# Substitutions in a nanobody against a Halopelagius output domain protein

The target was the halobacterial output domain-containing protein from Halopelagius.

Target sequence: MGNGVAVNESNDHAMVEFDPGDPESIVAGIVDAVSAVAEIDPVEMEPLYRTVDPDALSGVLRPPNAGRPRQGDIRVSFEMLGLEVTVWSYGRVHVSE

Starting nanobody, numbered sequentially along the chain: ELQLVESGGGLVQAGGSLTVSCAASGFTASESAVGWSRQAPGKERELVAMILIGDVKLYADTVEGRFTISRDNAKNTLYLQMNSLKPEDTAMYYCVAYIRYYTRYYYSDSWYWGQGTQVTVSG

Folding the sequences together gives this model.
């Protein structure tokens, strides 16, 4: 499914690349990857904020600015719609059943 | 006044375990993103772990599987349990908070740092 989504043949894994410098790209990447595996239209999905604070997630994962910790390779994992979601600071989302 | 006070650092043998803690005041840690950063001698500071609202946890790849972040909301305190320690984990460990502020005119955010607690891992 567009936006650079890579889905395996059985639709039980998806990978999406996102721009870590763009807060909306992080959120869109998560939604697109989850939508692809869950086979739910993004507009019908419950909002991401019921699972994780998207502003805090974006703020922590963005590349370093003055006053911020230097960001190495960081990952965050959580569950959404019964799916395992992993997000890497270098711009990758992986979702699996 | 916002304060982050770390404790629990020390000398530990490689392969050993250590827990550091951070007492937060001046804000509610459960309503913020809080965590740990570290700086090894001669290196830049790096983010180690954060716990977000809803207890969503993130870790640096270099510590994933060995370190566990947690929060005691009743004490407004966060912890970092460090297992399978390696000499490269030797660093000053800083408690950090990422605080976002909203006004009717604009949004702002800031990172706050504690003074740090030293962890030294020897072979």
């Amino acid at each position: 499914m567009g936006n650079g989504v890579a889905v395996n043949e059985s639709n039980d894994h998806a990978m999406v690349e996102f721009d870590p410098g763009d807060p909306e790209s992080i959120v869109a990447g998560i939604v697109d990857a989850v939508s692809a595996v869950a086979e739910i239209d993004p507009v019908e999905m419950e909002p991401l904020y019921r699972t994780v604070d998207p502003d805090a997630l974006s703020g922590v994962l963005r590349p370093p600015n003055a006053g911020r910790p230097r960001q190495g390779d960081i990952r965050v994992s959580f569950e959404m719609l019964g799916l395992e979601v992993t997000v890497w600071s270098y711009g990758r989302v992986h979702v699996s059943e | 006044e916002l304060q982050l006070v770390e404790s629990g650092g020390g000398l530990v043998q490689a392969g050993g375990s250590l827990t550091v803690s951070c007492a937060a005041s001046g804000f509610t840690a459960s309503e913020s993103a809080v965590g740990w950063s570290r700086q090894a001698p001669g290196k830049e500071r790096e983010l180690v772990a954060m716990i977000l609202i809803g207890d969503v946890k993130l870790y640096a790849d270099t510590v994933e599987g060995r370190f566990t972040i947690s929060r005691d909301n009743a004490k407004n305190t966060l912890y970092l349990q460090m297992n399978s320690l390696k000499p490269e984990d030797t660093a000053m460990y800083y408690c950090v908070a990422y605080i976002r502020y909203y006004t009717r005119y604009y949004y702002s955010d800031s990172w706050y740092w504690g003074q740090g607690t030293q962890v030294t891992v020897s072979g």

All structures and outcomes here were predicted by computer, and none was measured in an experiment.

1. The first variant carried G54L in the binder's CDR2, where glycine had made no consistent contact with the target. Per the model, the substitution probably enhanced recognition. The new leucine rested against target T51, a helix residue, and the gain likely came from burying nonpolar surface that glycine, with no side chain, could not reach. This variant became the parent.

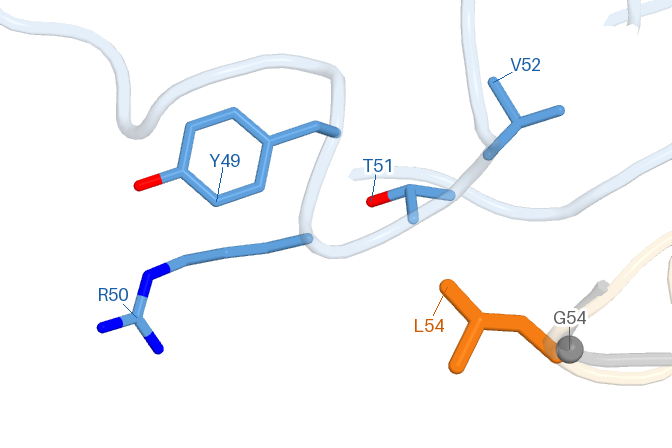
Binder G54L beside target Y49, R50, T51 and V52, with the old side chain in gray, the new one in orange and target residues in blue. In every panel, a dashed line is a polar contact in that particular model; the discussion ignores those that don't recur across predictions.

2. R100N replaced a CDR3 arginine that formed salt bridges with target D53 and D55 and lay against D55 and A56. With asparagine in place, predicted binding was about the same as for the parent, which was kept. N100 only grazed target D55 and A56, while binder W111 gained contact with target R68. The salt bridges may have been worth little, as often happens where water competes for the charges.

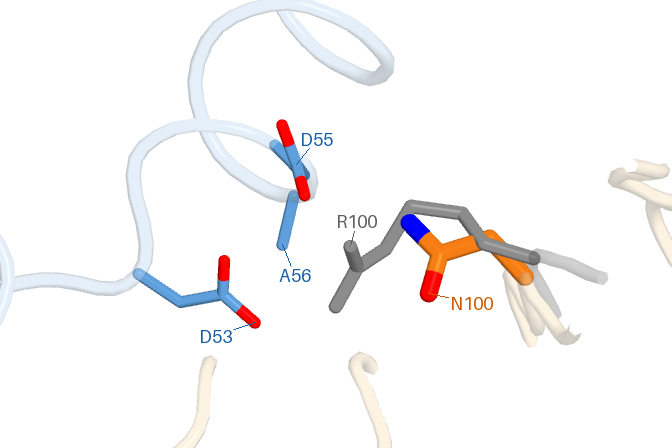
Binder R100N with target D53, D55 and A56.

3. R100F and W111V were made together in CDR3, replacing the arginine paired with target D53 and D55 and a tryptophan that touched target V60. Taken as a pair, they appeared to disfavor predicted binding strongly and were dropped. F100 met target G59, and V111 only brushed target G67 and R68. The binder shifted, gaining framework backbone hydrogen bonds to target R70 while its Y98 left target G59 and V60. Poorer aromatic cover of that helix was a plausible cause, although neither substitution could be blamed alone.

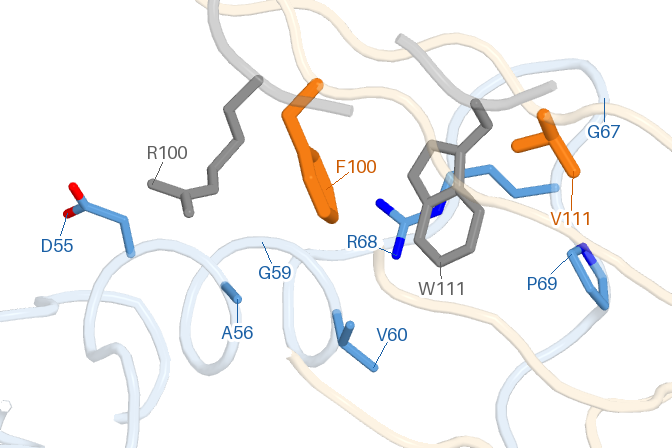
Binder R100F and W111V with target D55, A56, G59, V60, G67, R68 and P69.

4. R100V put a short, branched, nonpolar side chain in place of the arginine that reached target D53, D55 and A56. Predicted binding with R100V held, and the parent was unchanged. Valine made no lasting contact. Binder Y98 lost target V60 but gained A56, and binder L47 and W111 met target P69. These small adjustments may have offset whatever the charge had contributed.

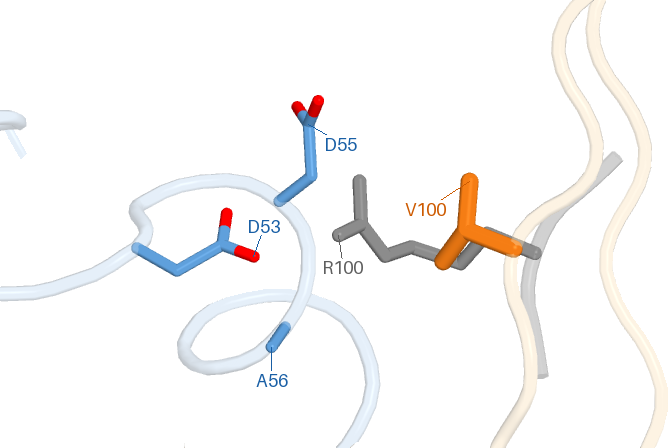
Binder R100V with target D53, D55 and A56.

5. Y59S removed the aromatic ring from a CDR2 residue whose backbone was hydrogen bonded to the backbone of target R75, in a strand. Per the model, the substitution probably left recognition intact, and it was not carried forward. Serine made the same bond, which suggested that this position acted through its main chain and had little need of the ring.

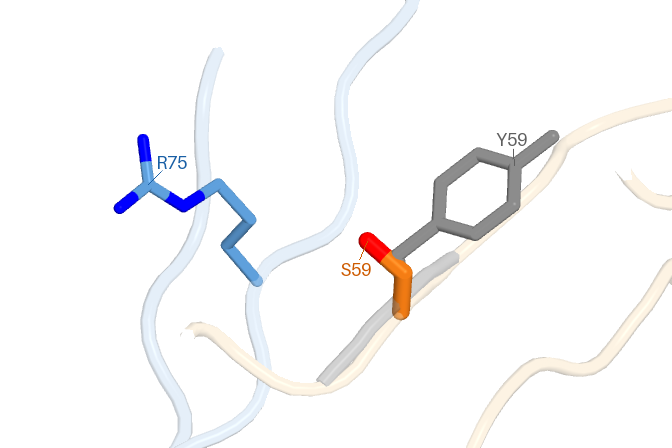
Binder Y59S with target R75.

6. L58Y enlarged a CDR2 leucine that sat against target V60, I74 and V76, a nonpolar patch shared by a helix and a strand. With tyrosine in place, predicted binding was far weaker than for the parent, which was kept. Y58 touched target I74, R75 and V76, but the binder moved. It lost the backbone hydrogen bonds from its Y59 to target R75 and from its D61 to target D73, while gaining framework bonds to target R68 and P69. The ring was probably too bulky to let CDR2 lie along the strand.

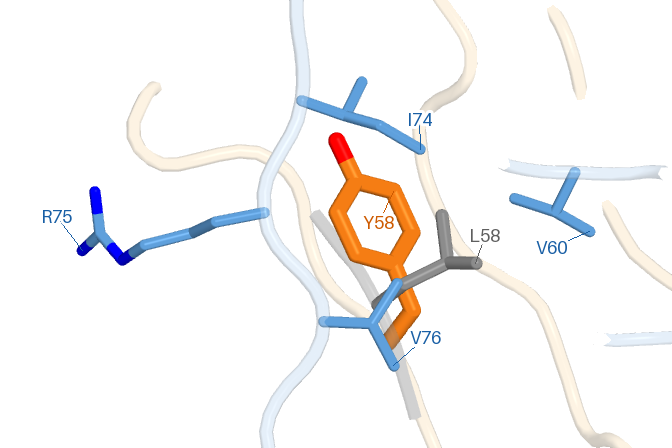
Binder L58Y with target V60, I74, R75 and V76.

7. Y59M placed a flexible, nonpolar side chain on the CDR2 residue that paired with the backbone of target R75. Taken on its own, it appeared binding-neutral in the prediction and was not adopted. Methionine kept the backbone bond, and binder K57 formed another with target S77. As with serine, the side chain seemed to matter little while the main chains stayed paired.

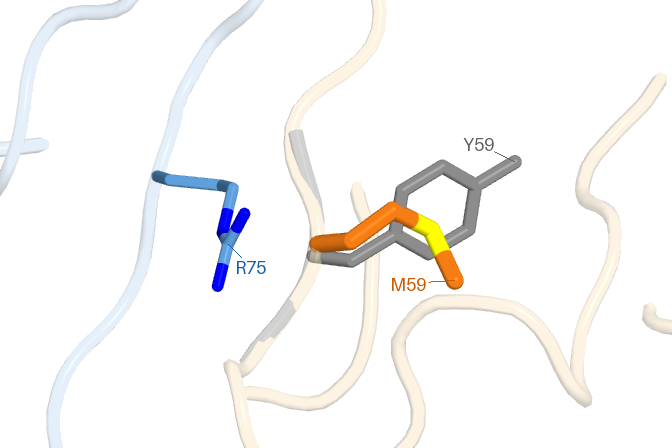
Binder Y59M with target R75.

8. Y98K and R100S changed two CDR3 residues, a tyrosine lying on target G59 and V60 and the arginine bridging to target D53 and D55. Predicted binding with the pair worsened greatly, and the parent was retained. The binder could not be placed reliably, so no new contacts could be read. A flat ring suits the exposed helix surface at a glycine, and a charged lysine may have covered it poorly, but this variant alone could not separate the two substitutions.

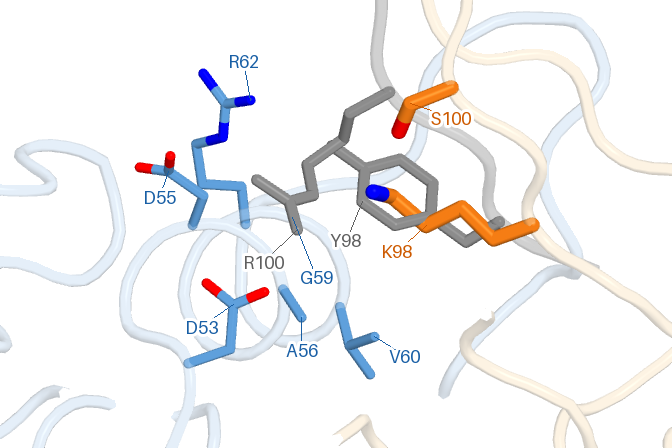
Binder Y98K and R100S with target D53, D55, A56, G59, V60 and R62.

9. M50Y exchanged a CDR2 methionine that touched target V60 for tyrosine. Per the model, the substitution probably impaired recognition severely, and it was discarded. No dependable arrangement of the complex emerged, leaving the reason to inference. Methionine can bend to fit against a valine, whereas a rigid ring with a polar hydroxyl may have found no room there.

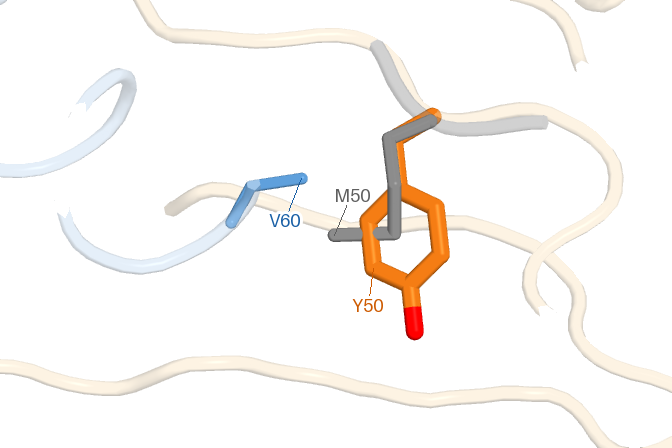
Binder M50Y with target V60.

10. R100S was next made alone, removing the arginine that contacted target D53, D55 and A56. With serine in place, predicted binding was about the same as for the parent, which stayed. S100 had no stable contact, although binder Y102 and Y107 now touched target D55. Since serine was tolerated, the large loss in variant 8 was probably due to Y98K, either alone or through its combination with R100S.

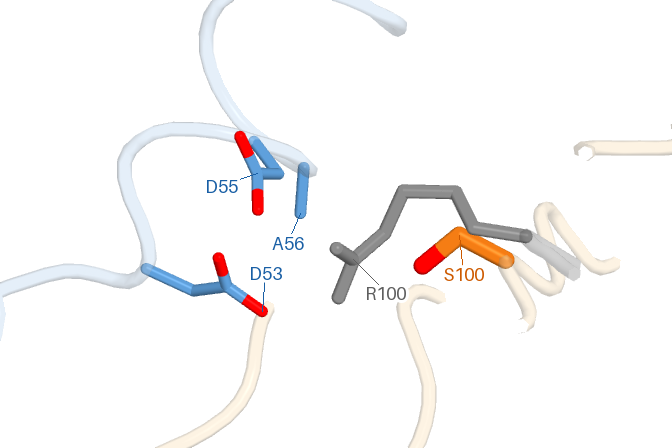
Binder R100S with target D53, D55 and A56.

11. I53P and Y102R altered a CDR2 isoleucine that lay against target D53 and a CDR3 tyrosine with no consistent contact in the parent. Taken together, they appeared to favor predicted binding, and both passed into the new parent. P53 still touched target D53, and R102 found no regular partner. Binder E44 gained a salt bridge with target R70 and binder L47 met target P69, while binder R100 lost its bridge to target D53. Proline may have stiffened CDR2 in a suitable shape, or arginine may have complemented the acidic target from a distance, but their effects were not separated.

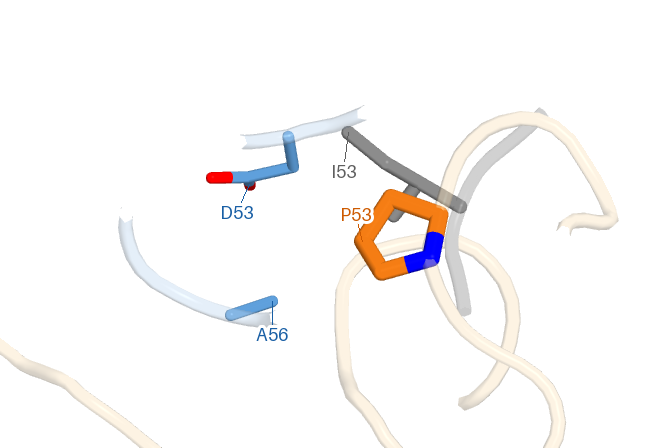
Binder I53P and Y102R with target D53 and A56.

12. L58A shortened the CDR2 leucine that contacted target V60, I74 and V76. Predicted binding with L58A improved, and the variant became the parent. Alanine kept target I74 and V76 but no longer reached V60. Binder L47 gained target I74, while binder L54 and W111 lost target V52 and V60, respectively. Read alongside L58Y, the result suggested a tight space, in which a methyl group preserved nonpolar contact and let the binder settle more easily against the strand.

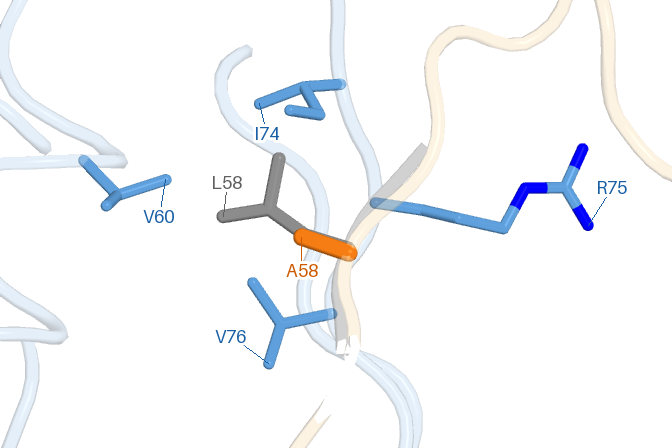
Binder L58A with target V60, I74, R75 and V76.

13. Y107F removed the hydroxyl from a CDR3 tyrosine that had no lasting contact with the target. Per the model, this probably left recognition intact, and the parent was kept. Phenylalanine likewise stayed clear of the target, so the hydroxyl presumably had no interface role. Elsewhere, binder E46 met target Q71, and binder W111 and W113 lost target P69, without evident net effect.

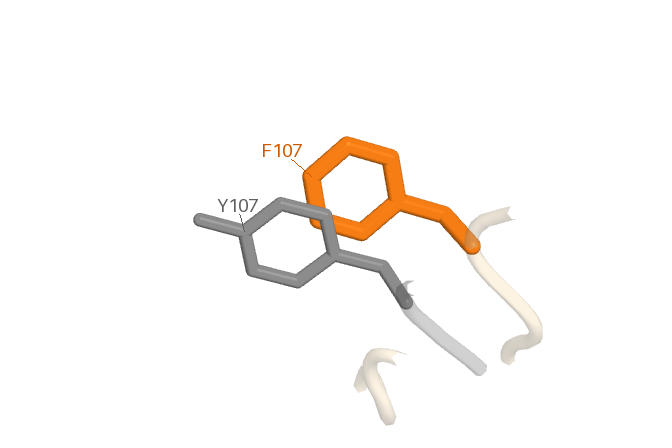
Binder Y107F, with no target residue near enough to be drawn.

14. P53H replaced the CDR2 proline resting on target D53, a loop residue, with histidine. With P53H in place, predicted binding was weaker than for the parent, so proline stayed. Histidine made no regular contact, and binder L52 and A58 parted from target L57 and I74, respectively. A larger side chain on a freer backbone may have disturbed the seating of CDR2 beyond the substituted site.

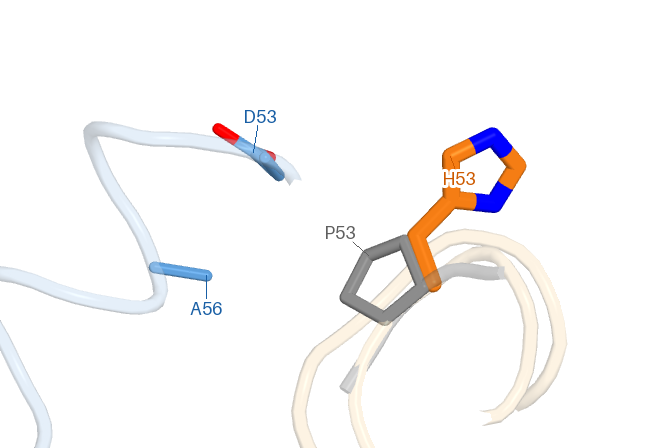
Binder P53H with target D53 and A56.

15. Y59D introduced a negative charge at the CDR2 position whose backbone bonded to target R75. Taken on its own, it appeared binding-neutral in the model and was not retained. Aspartate preserved the backbone bond and added a salt bridge to the same arginine. The cost of stripping water from the two charges may have cancelled their attraction.

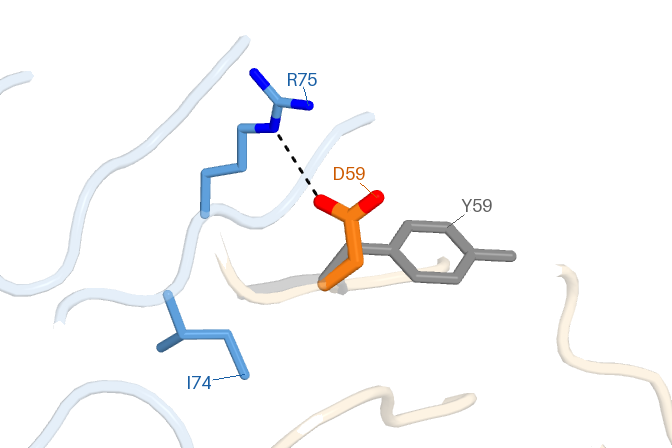
Binder Y59D with target I74 and R75.

16. P53Y put a large aromatic residue in place of the CDR2 proline that touched target D53. Predicted binding with P53Y worsened, and the parent was kept. Like histidine, tyrosine found no stable contact, and again binder L52 lost target L57 and binder A58 lost target I74. The repeated pattern suggested that this site suited a compact, constrained residue, though it did not establish which substitution had helped in variant 11.

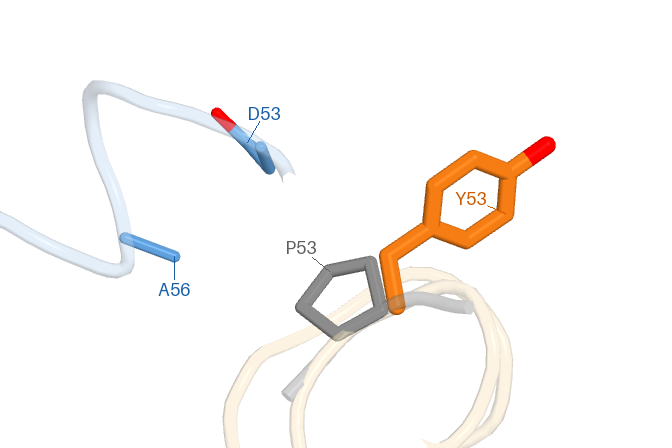
Binder P53Y with target D53 and A56.

17. Y59N substituted a small, neutral amide for the CDR2 tyrosine paired with the backbone of target R75. Per the model, it probably left recognition intact, and the parent was unchanged. Asparagine kept the backbone bond, although binder W111 lost target P69. Serine, methionine, aspartate and asparagine had thus all matched tyrosine, as expected of a contact made through the main chain.

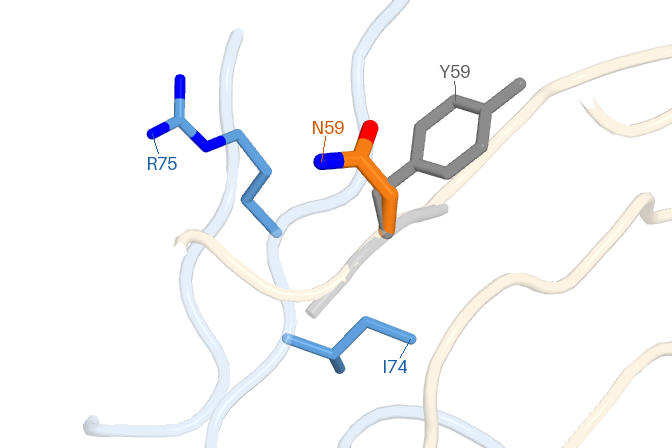
Binder Y59N with target I74 and R75.

The best design overall was variant 12, which carried I53P, G54L, L58A and Y102R. It was predicted to bind far better than the starting nanobody, and its interface was modelled with confidence.

Final sequence: ELQLVESGGGLVQAGGSLTVSCAASGFTASESAVGWSRQAPGKERELVAMILPLDVKAYADTVEGRFTISRDNAKNTLYLQMNSLKPEDTAMYYCVAYIRYRTRYYYSDSWYWGQGTQVTVSG

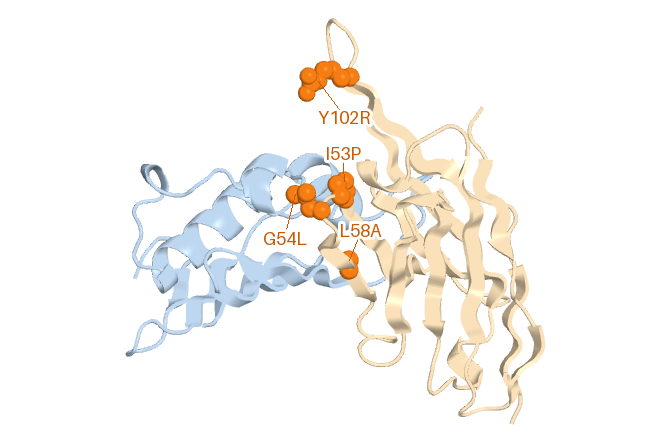
The whole final complex, with the target in pale blue, the binder in pale orange and the side chains that differ from the start as orange spheres.

Against this target, the predictions favored a closely fitted, largely nonpolar CDR2. Binder position 54 benefited from a leucine that reached target T51, and position 58 from a small alanine against target I74 and V76. Proline at binder 53 suited target D53 better than histidine or tyrosine did, and flexible methionine at binder 50 suited target V60 far better than tyrosine. Binder K57 and Y59 paired through their backbones with target S77 and R75, and position 59 accepted every side chain tried.

In CDR3, the predictions favored keeping aromatic Y98, which in the final design covered target A56 and G59 and hydrogen bonded to target R62, and W111, which lay on target P69. The evidence for both came from double substitutions and was less direct for W111. Charge pairs mattered less where tested, since removing those of binder R100 or adding one at binder 59 left predicted binding about the same. The changes to avoid were aromatic rings at binder 50, 53 and 58, and the paired substitutions that stripped the ring from binder 98 or 111.